# Designing a minibinder against an Actinomycetes cupredoxin domain-containing protein

The surface this binder covers is made almost entirely of loops, where phenylalanine rings sit among small and polar side chains. It belongs to a cupredoxin domain-containing protein from Actinomycetes, and the sequence here may be just one domain of that protein.

Target: MGLITMENFAFSPANPQVRPGEKITVVNKDSAAHTVTATEGNAFDTGSIPGGKSRTFTAPSKVGEYAFVCTFHPNMKGTLIVR

Starting binder: SNEEREAKKKKLREIIRQSEEYLAEVKRLMAAGSPEAAAPGMPAPADLDIMEATLRSLREQLRRL

This is the structural model for those sequences.
Amino acid sequence: MGLITMENFAFSPANPQVRPGEKITVVNKDSAAHTVTATEGNAFDTGSIPGGKSRTFTAPSKVGEYAFVCTFHPNMKGTLIVR
Amino acid sequence: SNEEREAKKKKLREIIRQSEEYLAEVKRLMAAGSPEAAAPGMPAPADLDIMEATLRSLREQLRRL
């Protein structure tokens, strides 16, 4: 089970590493809503996670590196490493 | 400490400024019918209200610091 924390308008870790198809829990510790959204294709998108809430998504089945952003805060970026 | 509080204010001001510029650009692209507005990683039209509400809340947080 992978974990991504969103706090202070940043992803922690910024470069999470998971196995193919692993479930990832995203915890939003900010009051602002955030997303975890792949910037290429439809690889993953949590949608809006309200402040103080959590959501789970499934990592891609294909090994690779997947850039992601919060769609609301353009400098809030990360890379999901699937290996 | 006062240094920590000033650092929080500075970061919050920068987040607010960036978010305002971004929201304006997203709205401009949507109004123009630009394909960039629908690109992966871009907010959906329904998200605009969420983004505006968040900006209001951030401005209030800054005012309280």
């Amino acid at each position: 089970m992978g974990l991504i924390t969103m706090e202070n308008f940043a992803f922690s870790p910024a470069n999470p590493q998971v196995r193919p198809g692993e479930k990832i829990t995203v915890v939003n510790k900010d009051s602002a809503a955030h997303t975890v959204t792949a910037t290429e294709g439809n690889a993953f998108d949590t949608g809006s996670i309200p402040g103080g809430k959590s959501r789970t998504f499934t990592a891609p089945s294909k090994v690779g590196e997947y850039a992601f952003v919060c769609t609301f805060h353009p400098n809030m970026k990360g890379t999901l490493i699937v290996r | 400490s006062n240094e920590e509080r000033e650092a929080k204010k500075k970061k919050l001001r920068e987040i607010i400024r960036q978010s305002e510029e971004y929201l304006a650009e997203v709205k401009r692209l949507m109004a123009a019918g630009s394909p960039e507005a629908a690109a992966p990683g871009m907010p959906a039209p329904a998200d605009l209200d969420i983004m505006e509400a968040t900006l209001r809340s951030l401005r209030e947080q800054l005012r309280r610091l």

The structures and binding effects below may look plausible, but all are computed and none has been measured.

The binder has 65 residues, with two helices joined by a long loop. Its I15 and L58 rest against target F9, while its Y22, D47, I50 and M51 gather around target F72. Binder Y22 also lies against target P74 and hydrogen-bonds to the backbone of target T71. Elsewhere, binder P40 meets target T39, binder T54 meets target A32, and binder Q18 and Q61 hydrogen-bond to target N75 and S31, respectively. This design is the first lead, and each variant is built on the current lead and compared with it.

Variant 1. With P43T in place, the binder is predicted to underperform the current lead. P43, in the binder's loop, only grazes target T71, yet the threonine version cannot be placed reliably on the target. Proline restricts the backbone, so it may matter for the shape of the loop. P43 stays.

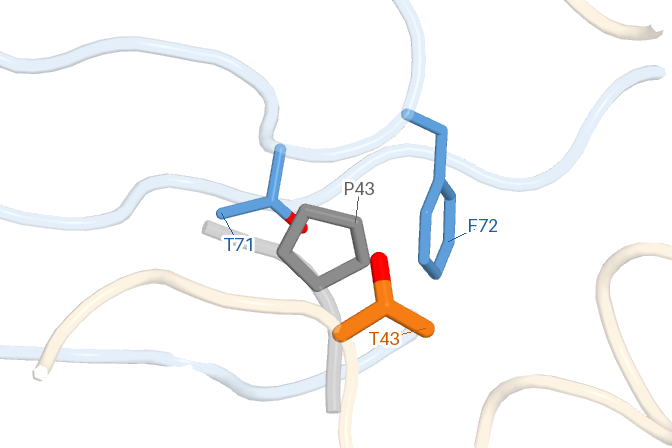
P43T beside target T71 and F72, with the old side chain gray, the new one orange and target residues blue. These views use one predicted model apiece and draw its polar contacts as dashes; only those that persist from model to model count as bonds in the text.

Variant 2. The I15L and Y22L variant may well bind less tightly than the current lead, going by the prediction. Both changes alter contacts on the first helix: I15 with target F9, and Y22 with target T71, F72 and P74. Leucine branches differently from isoleucine and lacks tyrosine's ring and hydroxyl. Either change could be costly, but no dependable bound structure emerges, and both are dropped.

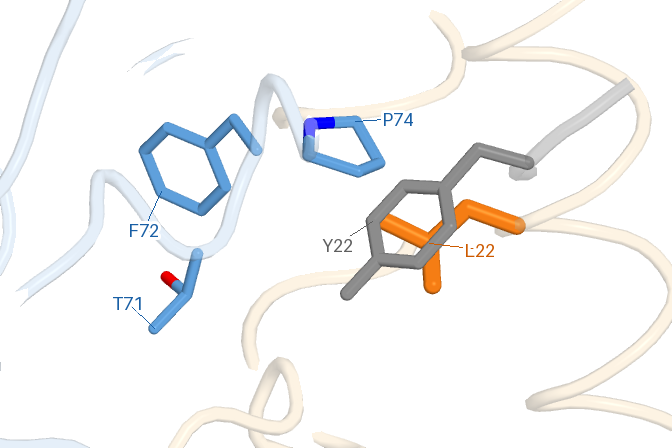
Y22L with target T71, F72 and P74.

Variant 3. Owing to M42S, the complex is expected to weaken. Binder M42 is a loop residue in marginal contact with target T71, and the serine version's binding geometry is uncertain. So slight a contact doesn't explain the loss, though methionine's bulk might support the loop itself. The lead is unchanged.

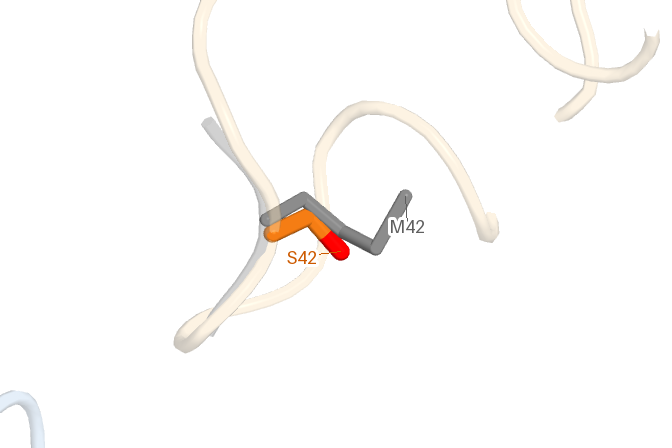
M42S, with no target residue near enough to be drawn.

Variant 4. With G41R and L55I in place, the modelled binder appears to outbind the current lead. In the binder's loop, G41 only skims target T37, A38, V69 and T71, whereas the arginine settles against target T39 as binder P40 loses its hold there. A long side chain plausibly reaches surface that glycine cannot. Position 55, on the second helix, has no persistent target contact before or after, but an indirect contribution can't be excluded. Both changes carry forward.

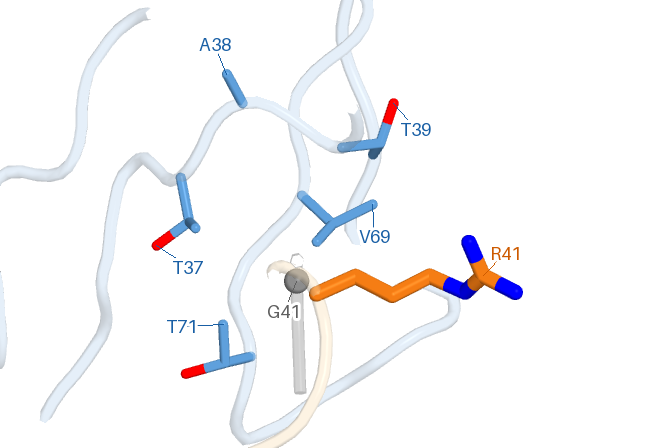
G41R with target T37, A38, T39, V69 and T71.

Variant 5. Taken as a pair, K11E and I15M are predicted to bind the target far less tightly than the current lead does. On the first helix, K11 brushes target N8 and I15 leans on target F9. The changes reverse a charge and replace a compact, branched side chain with a flexible one. Either might unsettle this end of the interface, though there is no trustworthy complex to inspect. Neither is kept.

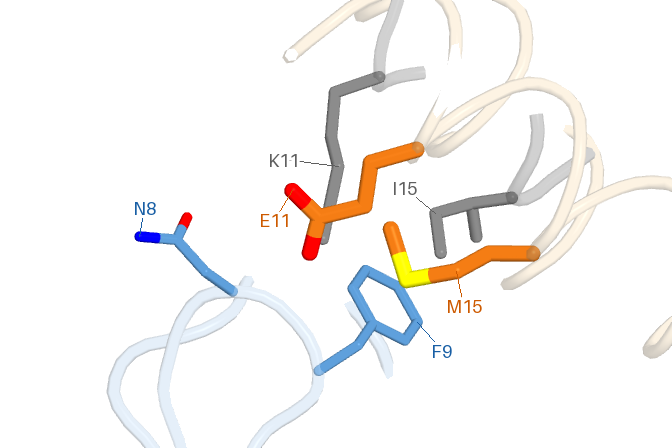
K11E and I15M near target N8 and F9.

Variant 6. Owing to M30K and I50E, the computed complex weakens sharply. M30, on the first helix, makes no lasting target contact, but I50, on the second, helps enclose target F72. Burying a carboxylate against a phenyl ring is usually expensive, so I50E is the likelier culprit. That remains an inference, since the changes come together and the variant's position on the target is unresolved. Both are discarded.

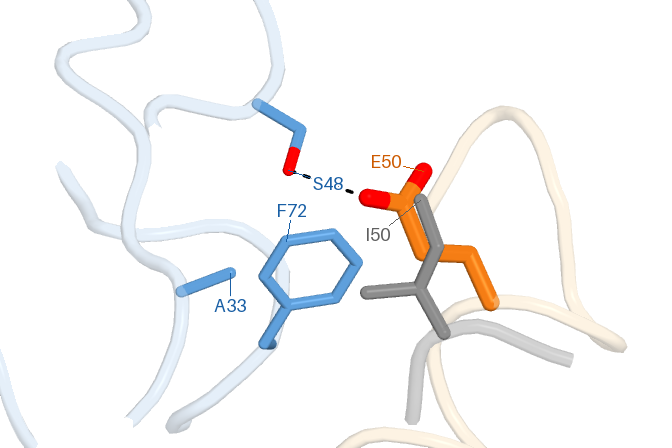
I50E with target A33, S48 and F72.

Variant 7. With P40H and T54W in place, the binder is predicted to fall far short of the current lead. Loop residue P40 now only brushes target T37, A38, T39, N42 and T71, while T54, on the second helix, sits against target A32. Tryptophan may be too large for that spot, and losing proline may alter the loop. No reliable binding arrangement is found, and the lead stands.

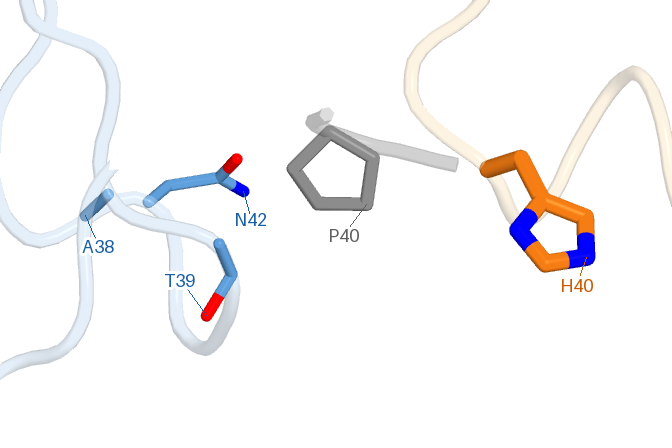
P40H, with the variant laid onto the earlier design's pose, near target A38, T39 and N42.

Variant 8. The S34D and M42I variant is expected to bind much less tightly than the current lead. Both positions lie in the binder's loop, where S34 has no stable target contact and M42 just reaches target T71. The variant cannot be positioned with confidence, and the old contacts don't account for so large a drop. An effect on loop shape is possible. Neither change survives.

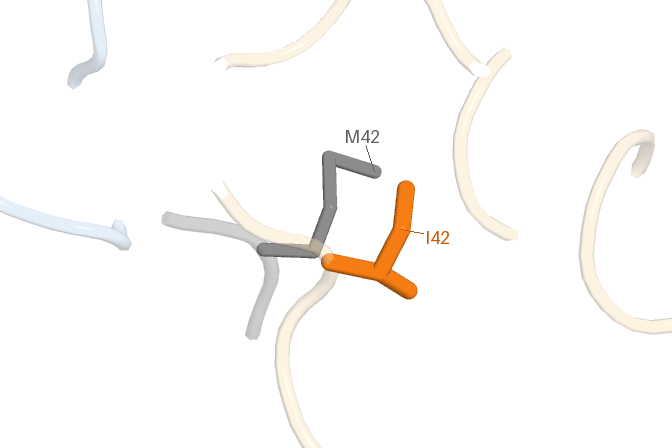
M42I, with no target residue within drawing distance.

Variant 9. Owing to Y22R and D47Y, predicted binding weakens greatly. Y22 and D47 approach target F72 from different helices, and Y22 also engages target T71 and P74. Arginine puts a flexible, charged chain where a ring was, while the new tyrosine may crowd target F72. Without a credible bound structure, the blame can't be divided. Both are rejected.

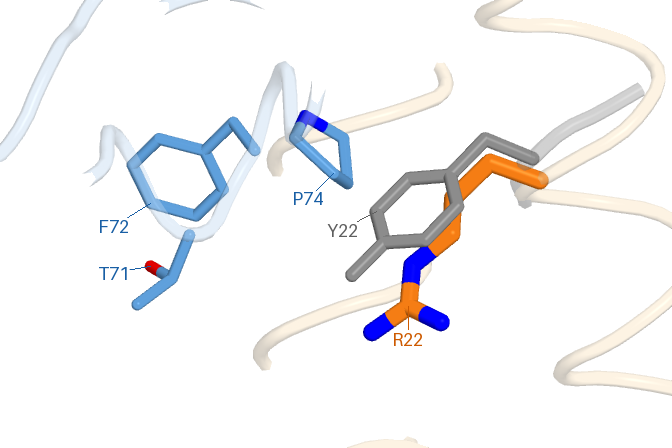
Y22R with target T71, F72 and P74.

Variant 10. With T54D in place, the binder is predicted to outbind the current lead by a wide margin. On the second helix, aspartate keeps threonine's contact with target A32 and adds a hydrogen bond to the backbone of target A33. Loops often leave backbone NH groups available, and a short carboxylate is a good acceptor for them. This lone change earns the credit, probably through that bond, and joins the lead.

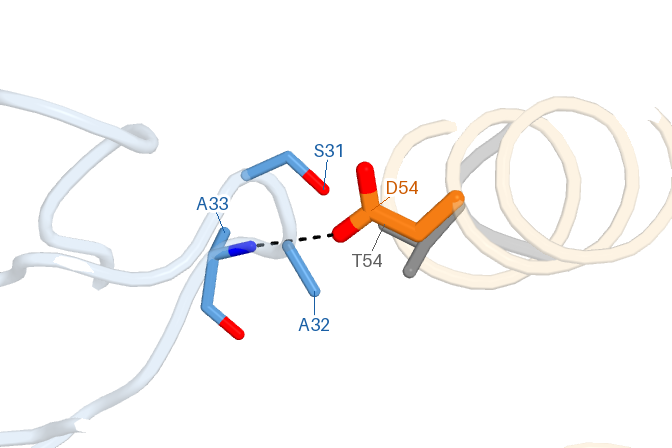
T54D with target S31, A32 and A33.

Variant 11. Taken together, K11Q and S19N may well loosen binding relative to the current lead, according to the prediction. Both are on the first helix. Glutamine gives up lysine's faint contact with target N8. Serine only grazes target H73, and asparagine extends that light touch to target F9 and F72. A polar amide may be a poor neighbor for those rings, but such weak contacts offer no firm explanation. The pair is dropped.

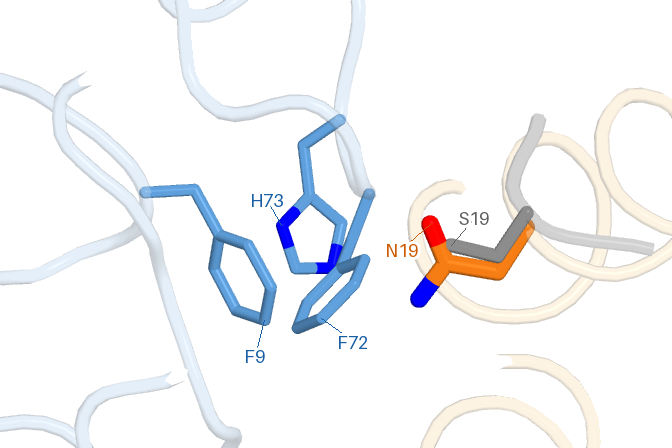
S19N with target F9, F72 and H73.

Variant 12. Owing to P40H and L58M, the modelled complex becomes much weaker. Methionine still rests on target F9 from the second helix, as leucine does. In the loop, H40 trades proline's glancing contacts around target T39 for one with target P74, and binder R41 gains a hydrogen bond to the backbone of target G41. This suggests that the loop sits differently, at a cost the new bond doesn't repay, though a poorer fit at position 58 could also contribute. Neither change is retained.

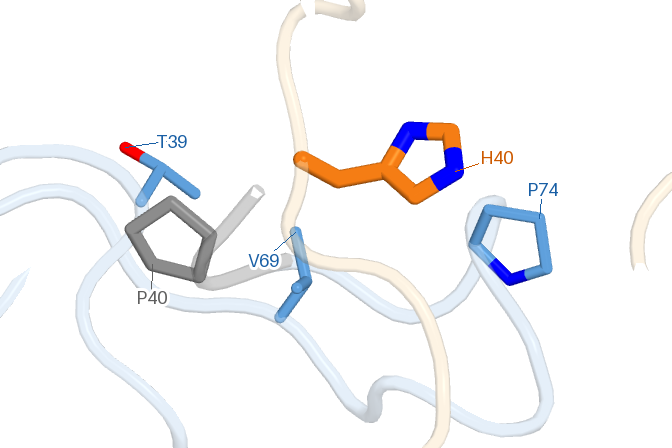
P40H, with the old binder laid onto the new pose, near target T39, V69 and P74.

Variant 13. With Y22M in place, the binder appears to trail the current lead in predicted affinity. Methionine still reaches target P74 from the first helix, but loses tyrosine's packing with target F72 and its bond to the target T71 backbone. Binder Q18 comes to rest against target N75, while binder Q61 loses its bond to target S31. Hydrophobicity alone seems insufficient at position 22, and tyrosine stays.

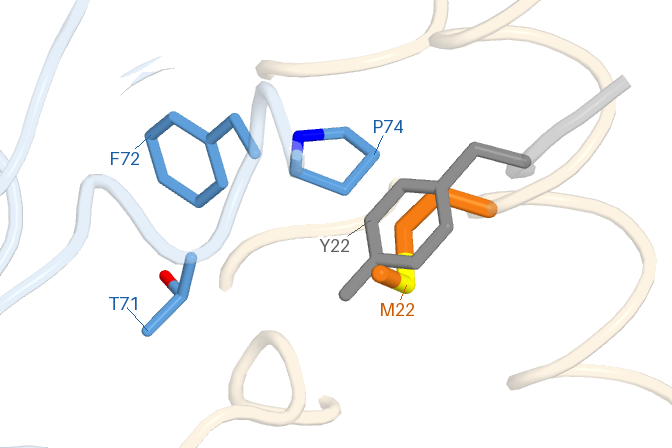
Y22M with target T71, F72 and P74.

Variant 14. The Y22F and L58K variant is computed to bind far less tightly than the current lead. Phenylalanine retains the ring that meets target F72 and P74 but has no hydroxyl for the target T71 backbone. Lysine brings a charge to where leucine covers target F9. Both are plausible liabilities, and the bound arrangement is uncertain, so this doesn't tell you what the hydroxyl alone is worth. Both are left behind.

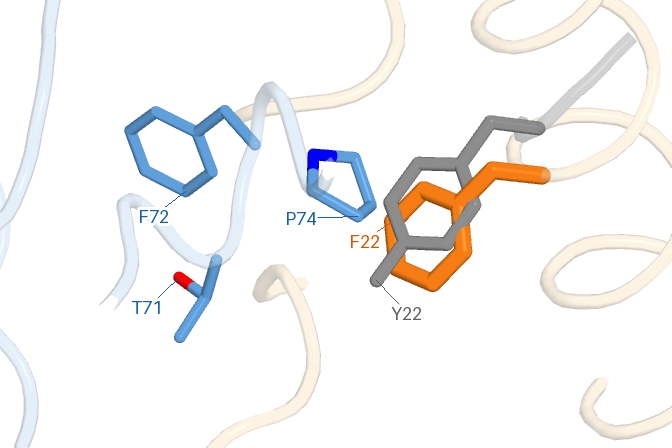
Y22F with target T71, F72 and P74.

Variant 15. Owing to Y22V and P40H, the complex is predicted to weaken. Like methionine, valine keeps only target P74 among tyrosine's partners, and binder Q61 again loses its bond to target S31. That repeat suggests Y22 helps seat the binder as a whole. H40, like the proline it replaces, makes only glancing contacts, here with target T37, G41, N42, D45 and T71. The lead remains as it is.

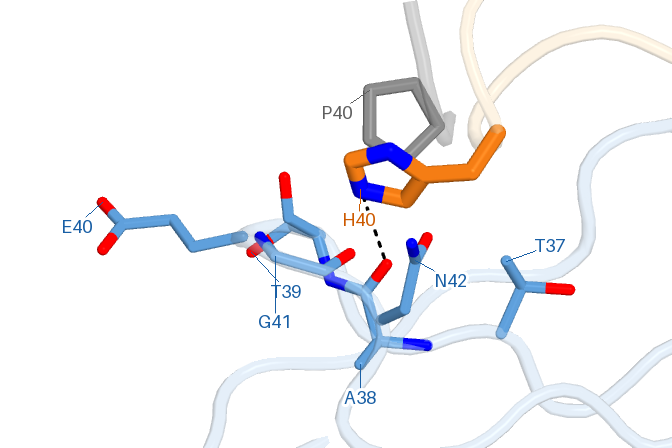
P40H with target T37, A38, T39, E40, G41 and N42.

Variant 16. With Q18A in place, the binder is expected to underperform the current lead. Q18, on the first helix, hydrogen-bonds to target N75 in the starting design but only brushes it in the current lead. Alanine makes no consistent target contact. Even a loose polar contact may be useful at this edge, although the evidence for that explanation is thin. Q18 is kept.

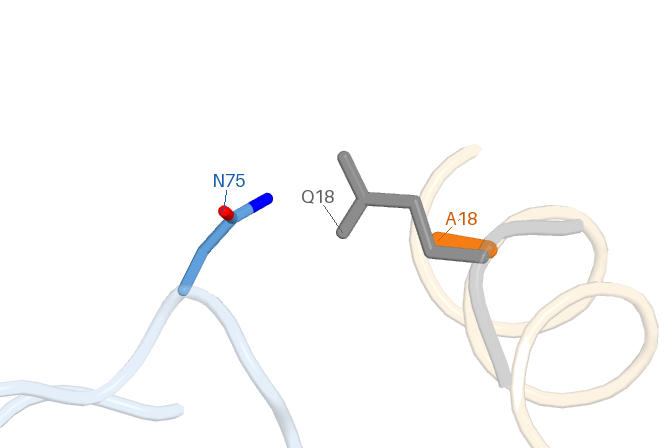
Q18A beside target N75.

Variant 17. Taken as a whole, the K11F and A44K variant may well bind more tightly than the current lead, by prediction. Where K11 only grazes target N8, phenylalanine lies against both N8 and F9 of the target, extending the first helix's nonpolar coverage. In the loop, A44 has no regular partner, whereas lysine forms a salt bridge with target D45. Both additions make chemical sense, but neither is tested separately. Both carry forward.

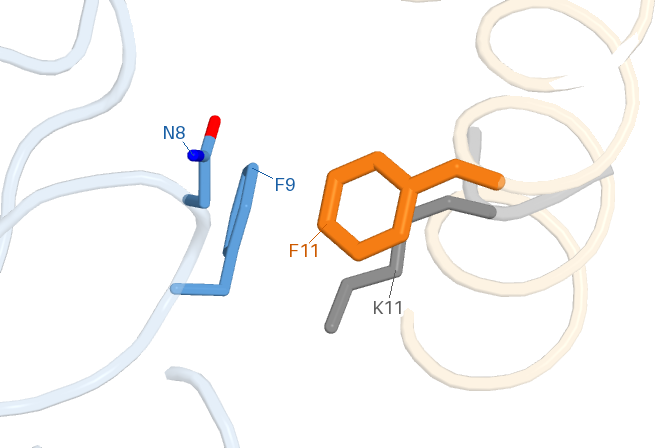
K11F with target N8 and F9.

The best design overall is variant 17, which carries K11F, G41R, A44K, T54D and L55I. It is predicted to bind far better than the starting design, and its interface is modelled with confidence.

Final binder: SNEEREAKKKFLREIIRQSEEYLAEVKRLMAAGSPEAAAPRMPKPADLDIMEADIRSLREQLRRL

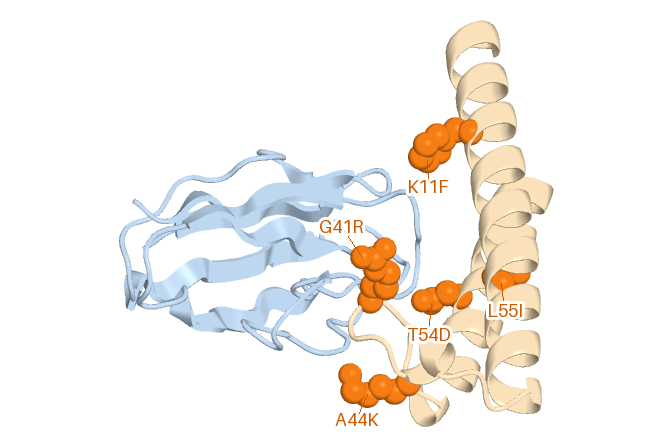
The whole final complex, with the target pale blue, the binder pale orange and side chains that differ from the start as orange spheres.

So what does this target want? The predictions favor close packing around its F9 and F72. For target F9, that means nonpolar side chains at binder F11, I15 and L58. Target F72 is enclosed by binder Y22, P43, D47, I50 and M51. Tyrosine suits position 22 because it offers both a ring for packing and a hydroxyl for the target T71 backbone.

Around those patches, the predictions favor well-placed polar groups. The clearest case is aspartate at binder position 54, bonded to the target A33 backbone. Binder K44 pairs with target D45, binder Q61 bonds to target S31, and glutamine is preferred to alanine at binder position 18. Binder F11, R41, K44 and I55 each arrive with another change, so their individual value is less certain.

The predictions disfavor replacing binder Y22 or the loop residues P40, M42 and P43, even where their contacts look minor. They also argue against charges at binder positions 50 and 58 and bulky rings at 47 and 54, although those warnings, like the one for P40, rest only on paired changes.